Interviewer: The target is a DUF1292 domain-containing protein from Bacillaceae: MEKVKVGEIFTLIGEDDQEQDIEVLATLTLEGNDYAAVAFADDVREQSQEDMDIFFLKVDSEGDLTGIDDDNEFAKVSTAFSENMG

The starting design is an 89-residue minibinder: SLSARYDVDIDVFRYNGLVWVFIVVRAKDPSVDLRKKRLRLFVIDENGRLLRRVERPFYYLPKLNEGAVHLADKKIPPGDVRAFVEVLN

Co-folded model of the target and the binder:
Amino acid sequence: MEKVKVGEIFTLIGEDDQEQDIEVLATLTLEGNDYAAVAFADDVREQSQEDMDIFFLKVDSEGDLTGIDDDNEFAKVSTAFSENMG
Amino acid sequence: SLSARYDVDIDVFRYNGLVWVFIVVRAKDPSVDLRKKRLRLFVIDENGRLLRRVERPFYYLPKLNEGAVHLADKKIPPGDVRAFVEVLN
């Protein structure tokens, strides 16, 4: 099973078929699941942009990024990122 | 005061050439609706110089009744930093 890698770009497709690229900035394995901390690729590339919103996503069995719908899981993932990266 | 009305957890760390700021807020009064509030974040250097001032709505976690803000900054220079926050109406 290939892991999601830092620097990898995924395309999200939203309402009205709007495409939004995201870039993986950090990854984490927690309790057997793989997670990614991502930002919008345009924010990463924009030279005048200082700060970026960070989102946490879960890697599914096909290697795609999905939302974390459980609040307790989300909170554990957020804490784990700060503990393992800081 | 902020601590009288909110429990606040702030983590600031450096990773992958960025400064990451993770903030979690819970209101002590459960009737407070964090979806109607905003967070103002300040990042200062070790000498007290303001490096960043940003304002964000919360990402709301309904089952925990918590609001979260997660950011990373590309341009904060090397050195120790501190962060502090306000909760705005």

Where do they meet?

Designer: The binder's sixth strand pairs with the backbone of target M52 and I54, beside the acidic E50, D51 and D53. The site extends across target L25, A26 and F56 to helices carrying D71, F74, F81 and M85. All structures and binding changes here are computed, not measured. Each round mutates the template, the best binder so far.

Interviewer: How does binding shift with Y to F at position 15 and P to F at position 62?

Designer: Sharply downward, in the prediction. Binder Y15, on the first strand, rests against target A26 and M85, while loop residue P62 grazes target D71. The variant has no reliable pose, and neither mutation can be singled out.

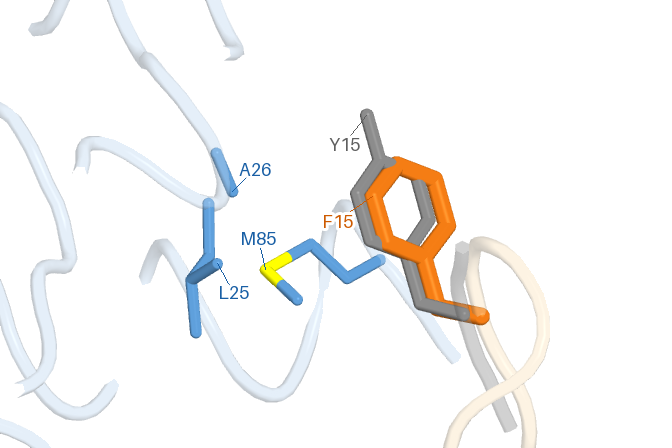
Y to F at position 15 near target L25, A26 and M85, with the old side chain gray, the new orange and target residues blue. Throughout, dashed lines are the polar contacts of just the one model drawn; some don't hold up in repeat predictions, and the text doesn't count them.

Interviewer: Give me a call on Y to M at position 15: keep, cut, or indifferent?

Designer: Cut; predicted binding worsens. Methionine still reaches target A26, but both it and binder W20 lose target M85. The broader tyrosine ring probably covers this patch better.

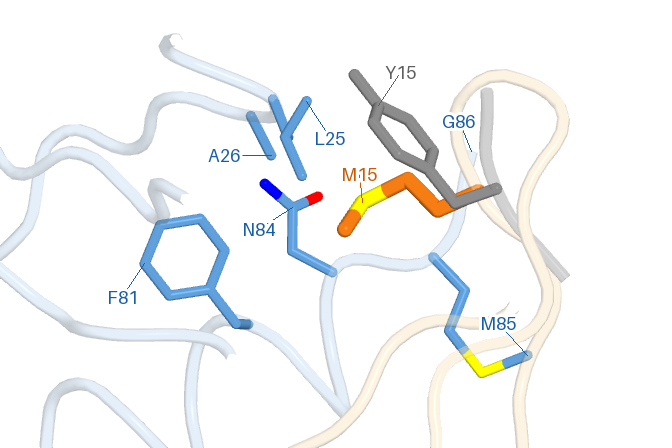
Y to M at position 15, with target L25, A26 and M85.

Interviewer: Does A to V at position 72 strengthen binding?

Designer: No, modelled binding gets weaker. This sixth-strand residue keeps its backbone bond to target M52 and adds packing there, but binder L18 loses M52 and binder L71 loses target D53. The branched side chain may crowd its neighbors.

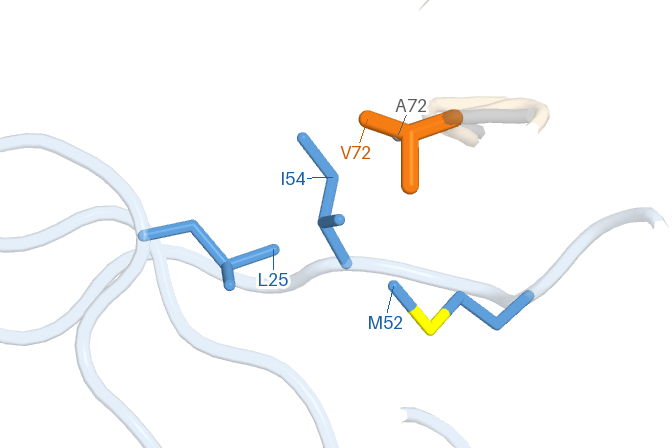
A to V at position 72, with target L25, M52 and I54.

Interviewer: Which way does binding move with R to Y at position 52?

Designer: Far downward, as computed. The fourth-strand arginine forms a salt bridge with target E50, which neutral tyrosine cannot replace. That may be the cause, though no dependable pose emerges to show it.

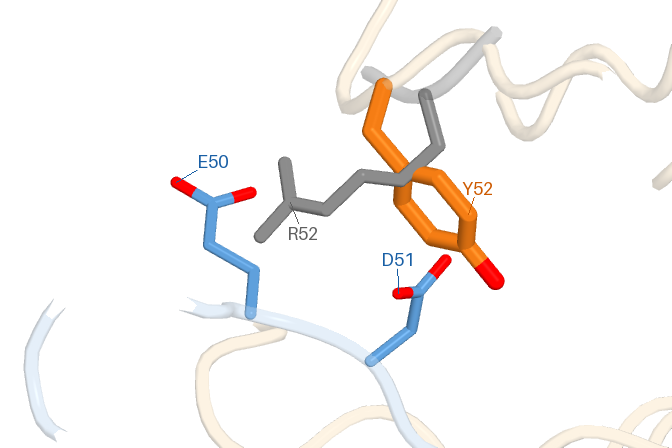
R to Y at position 52, with target E50 and D51.

Interviewer: Keep or cut F to Y at position 13?

Designer: Cut; predicted binding worsens greatly. Binder F13, on the first strand, lies against target S82, M85 and G86. An added hydroxyl might be hard to bury there, but the variant's placement is too uncertain to tell.

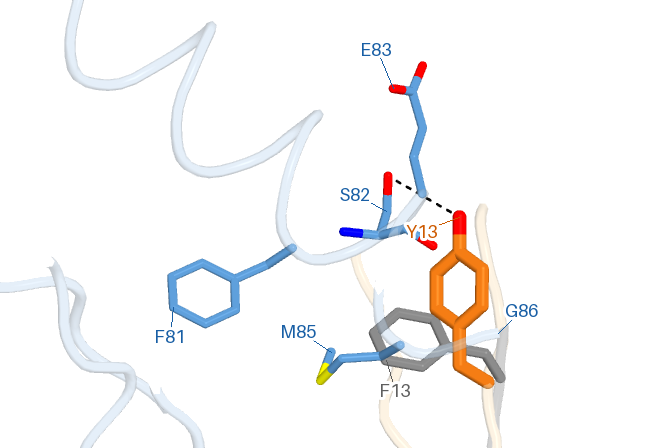
F to Y at position 13, with target S82, M85 and G86.

Interviewer: Do L to R at position 61 and D to L at position 73 strengthen binding?

Designer: No, it is predicted to weaken. On the fifth strand, arginine retains target D71 and F74 and adds A75. On the sixth, leucine touches target D51 instead of E50. Elsewhere, binder N16 and W20 lose target L25 and A26, respectively. This round alone cannot divide the blame.

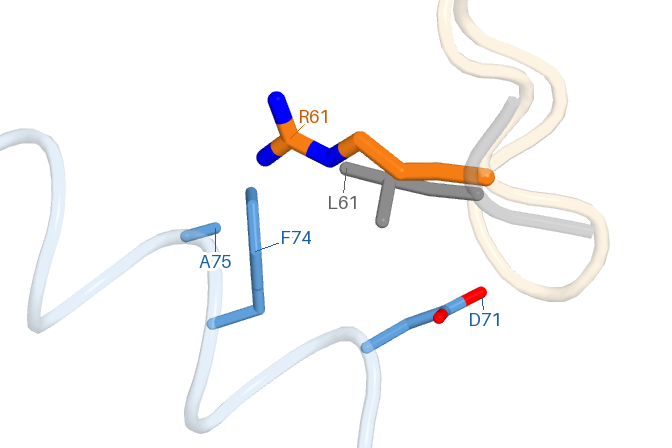
L to R at position 61, with target D71, F74 and A75.

Interviewer: How does binding respond to L to P at position 64?

Designer: It falls steeply in the model. The loop leucine touches target D71, whereas proline makes no lasting contact. Binder Y59 and L61 also lose target F74, suggesting that proline's constrained backbone reshapes this region.

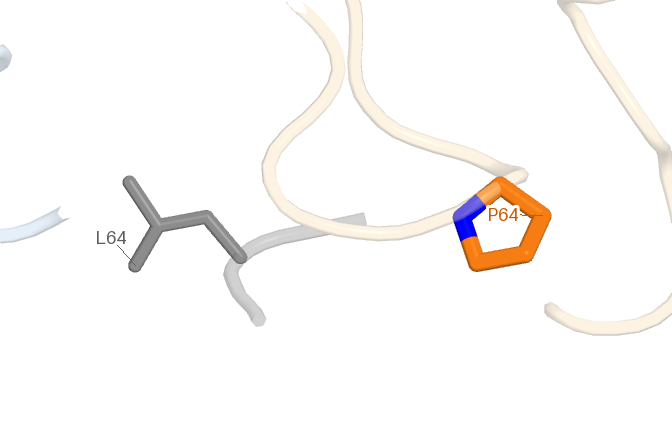
L to P at position 64, with the old binder laid onto the new pose and no target residue close enough to draw.

Interviewer: What is your call on W to F at position 20 with P to A at position 62?

Designer: Cut; expected binding is much worse. Binder W20, on the second strand, spans target L25, A26, A37, I54 and M85. The variant sits differently, with phenylalanine on target L12 and L57 and alanine on target E50. The smaller ring may underfill the original patch, though either mutation could contribute.

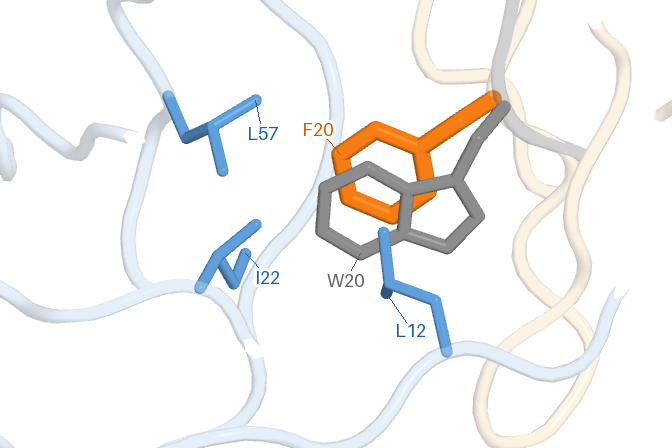
W to F at position 20, with the old binder laid onto the new pose near target L12, I22 and L57.

Interviewer: Is binding stronger with R to L at position 52 and K to Y at position 75?

Designer: No, computed binding weakens. Leucine gives up the salt bridge and only brushes target E50 and D51. The loop tyrosine preserves lysine's contacts with target Q47 and E50. The lost positive charges may matter, but binder Y59 and L61 also leave target F74.

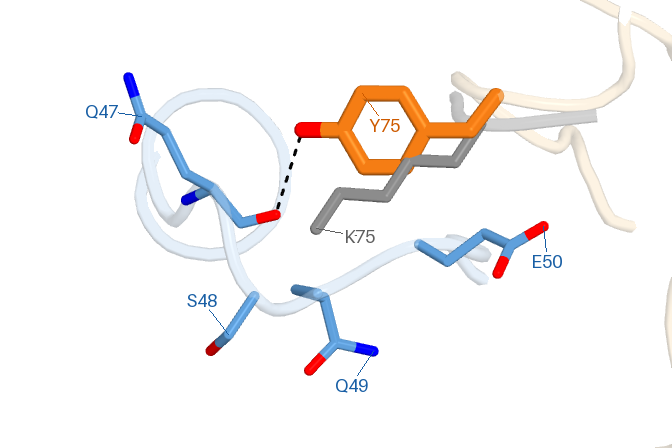
K to Y at position 75, with target Q47 through E50.

Interviewer: How does binding shift, if at all, with Y to H at position 59?

Designer: Upward, by prediction, so this becomes the template. Both rings meet target F74 from the fifth strand. Binder H70 gains packing on target S78, while some contacts with target L25 and A26 disappear. These changes don't clearly explain the gain.

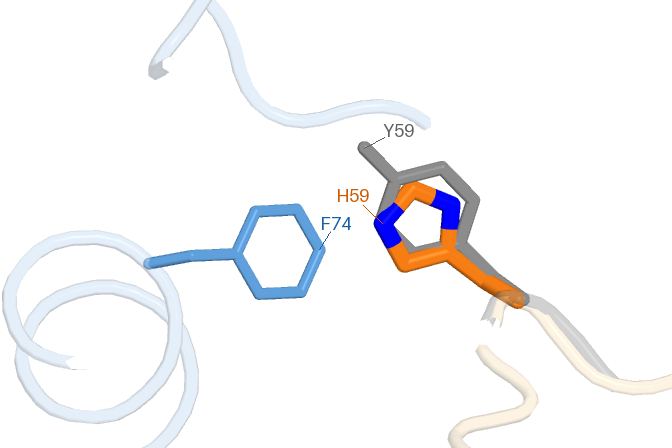
Y to H at position 59, with target F74.

Interviewer: Keep or cut Y to F at position 15 with P to K at position 62?

Designer: Cut; modelled binding is far worse. Binder Y15 touches target M85 and binder P62 skims target D71, but the variant finds no trustworthy pose. Losing the hydroxyl, the proline's rigidity, or both could be responsible.

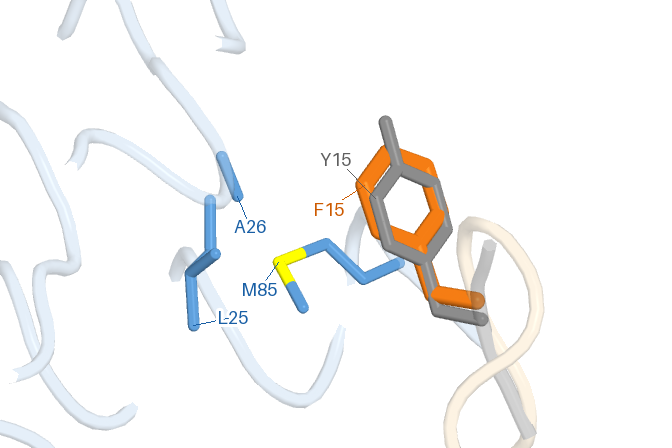
Y to F at position 15, with target L25, A26 and M85.

Interviewer: Do A to S at position 72 and D to R at position 73 tighten binding?

Designer: No, predicted binding gets much weaker. Serine keeps alanine's contacts, and arginine gains a salt bridge to target D51 and a hydrogen bond to the target Q49 backbone. However, binder R56 loses its bridge to D51. Competing arginines or a polar serine against target I54 might be costly.

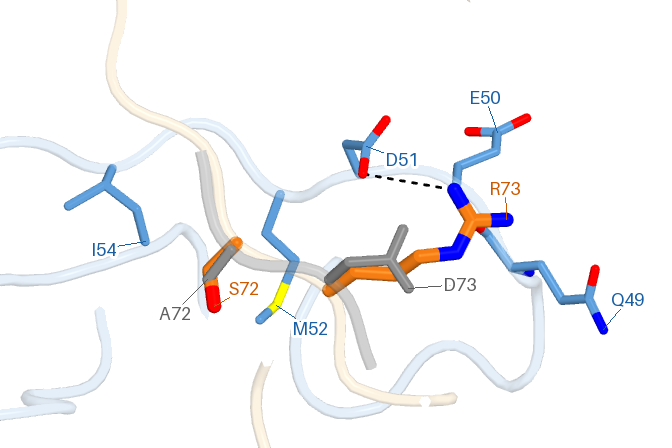
A to S at position 72 and D to R at position 73, with target Q49, D51, M52 and I54.

Interviewer: Where does A to L at position 72 take binding?

Designer: Far downward, in the model. Like valine, leucine adds packing on target M52 while binder L18 loses it. The larger side chain fares worse, which suggests room for little more than a methyl group.

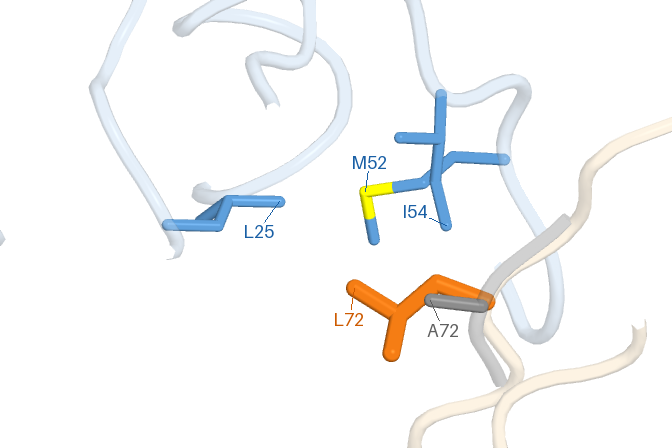
A to L at position 72, with target L25, M52 and I54.

Interviewer: Your call on R to V at position 52 with H to F at position 70?

Designer: Cut; computed binding drops heavily. Valine cannot form the salt bridge to target E50, and binder H70, on the sixth strand, normally nestles among target I54, F56, F74 and S78. No credible pose shows what replaces those contacts.

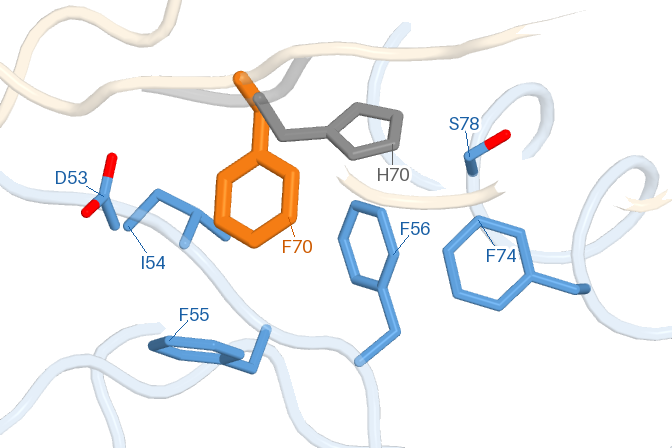
H to F at position 70, with the variant laid onto the template's pose near target I54, F56, F74 and S78.

Interviewer: Does H to F at position 70 strengthen binding on its own?

Designer: No, expected binding gets weaker. Phenylalanine keeps the same neighbors and the backbone bond to target I54, while binder D73 loses target E50. The contacts explain little, though a polar ring may better suit target S78.

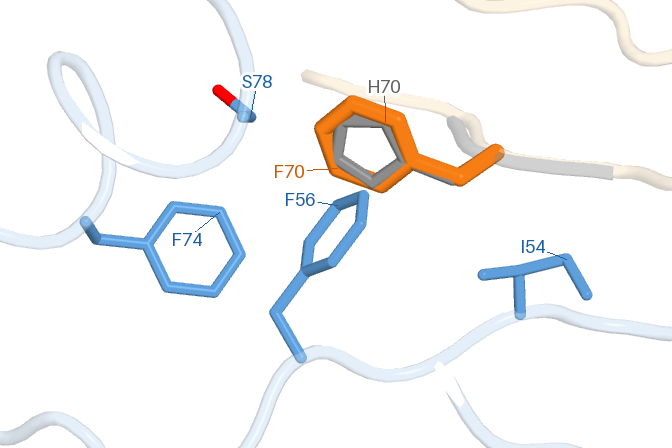
H to F at position 70, with target I54, F56, F74 and S78.

Interviewer: How does binding shift with D to L at position 73 alone?

Designer: Upward, as predicted, and the mutation joins the template. Leucine lies against target D51 without aspartate's negative charge, probably relieving repulsion. Binder R52 gains a salt bridge to D51 as binder R56 loses one. This casts suspicion on arginine at binder position 61 in the earlier pair, although the template differs.

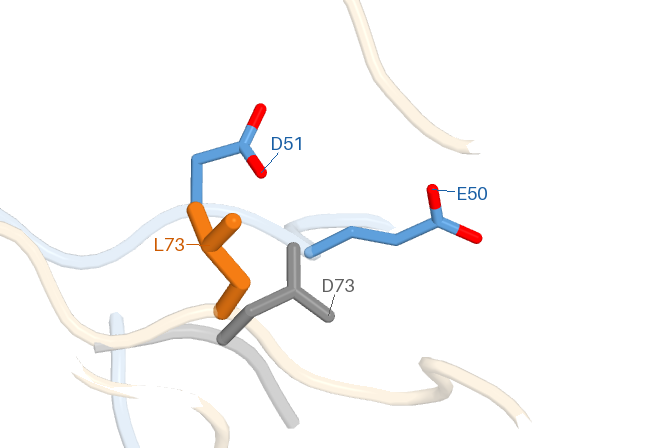
D to L at position 73, with target E50 and D51.

Interviewer: Keep or cut A to P at position 27 with K to N at position 75?

Designer: Keep both; predicted binding improves. Position 27, on the second strand, makes no persistent target contact either way. Asparagine trades lysine's bond to the target Q47 backbone for a hydrogen bond to target E50, and binder R56 gains one to the target D51 backbone. Proline might stiffen the binder, but the credit cannot be separated.

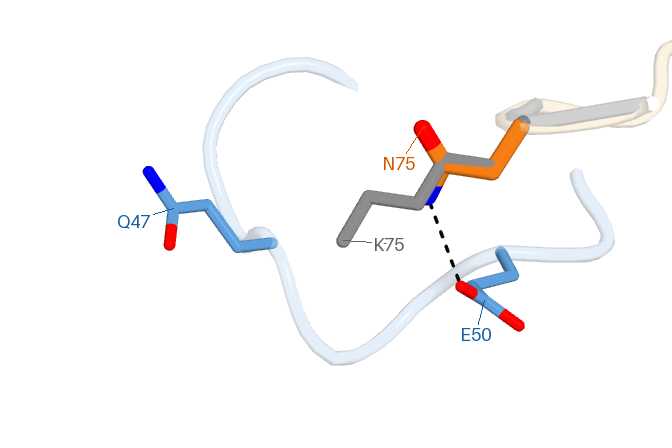
K to N at position 75, with target Q47 and E50.

Interviewer: Which design comes out best overall?

Designer: The one carrying P27, H59, L73 and N75, predicted to bind far better than the start: SLSARYDVDIDVFRYNGLVWVFIVVRPKDPSVDLRKKRLRLFVIDENGRLLRRVERPFHYLPKLNEGAVHLALKNIPPGDVRAFVEVLN

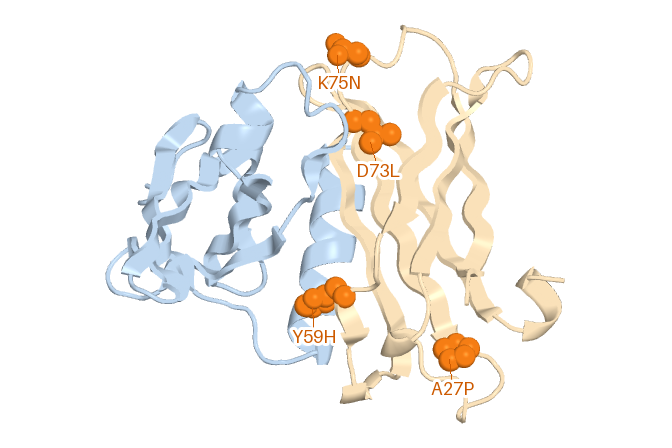
The final complex, with the target pale blue, the binder pale orange and side chains that differ from the start as orange spheres.

Interviewer: So what does this target want from a binder?

Designer: The predictions favor strand pairing with target M52 and I54, with a small alanine at binder position 72 and histidine at 70. They favor aromatic binder residues F13, Y15 and W20 over the hydrophobic patch around target M85, with the untested F22 alongside. Binder H59, L61 and L64 cover the region of target D71 and F74.

Along the acidic stretch, they favor arginine at binder position 52, leucine over aspartate at 73, and asparagine at 75, at least alongside proline at 27. Binder R56 and K74, both untested, supply a salt bridge and hydrogen bonds to the target backbone.

They argue against bulk at binder position 72, a hydroxyl at 13, methionine at 15, phenylalanine at 70, proline at 64 and losing the charge at 52. Added contacts seem to help little when they displace existing ones.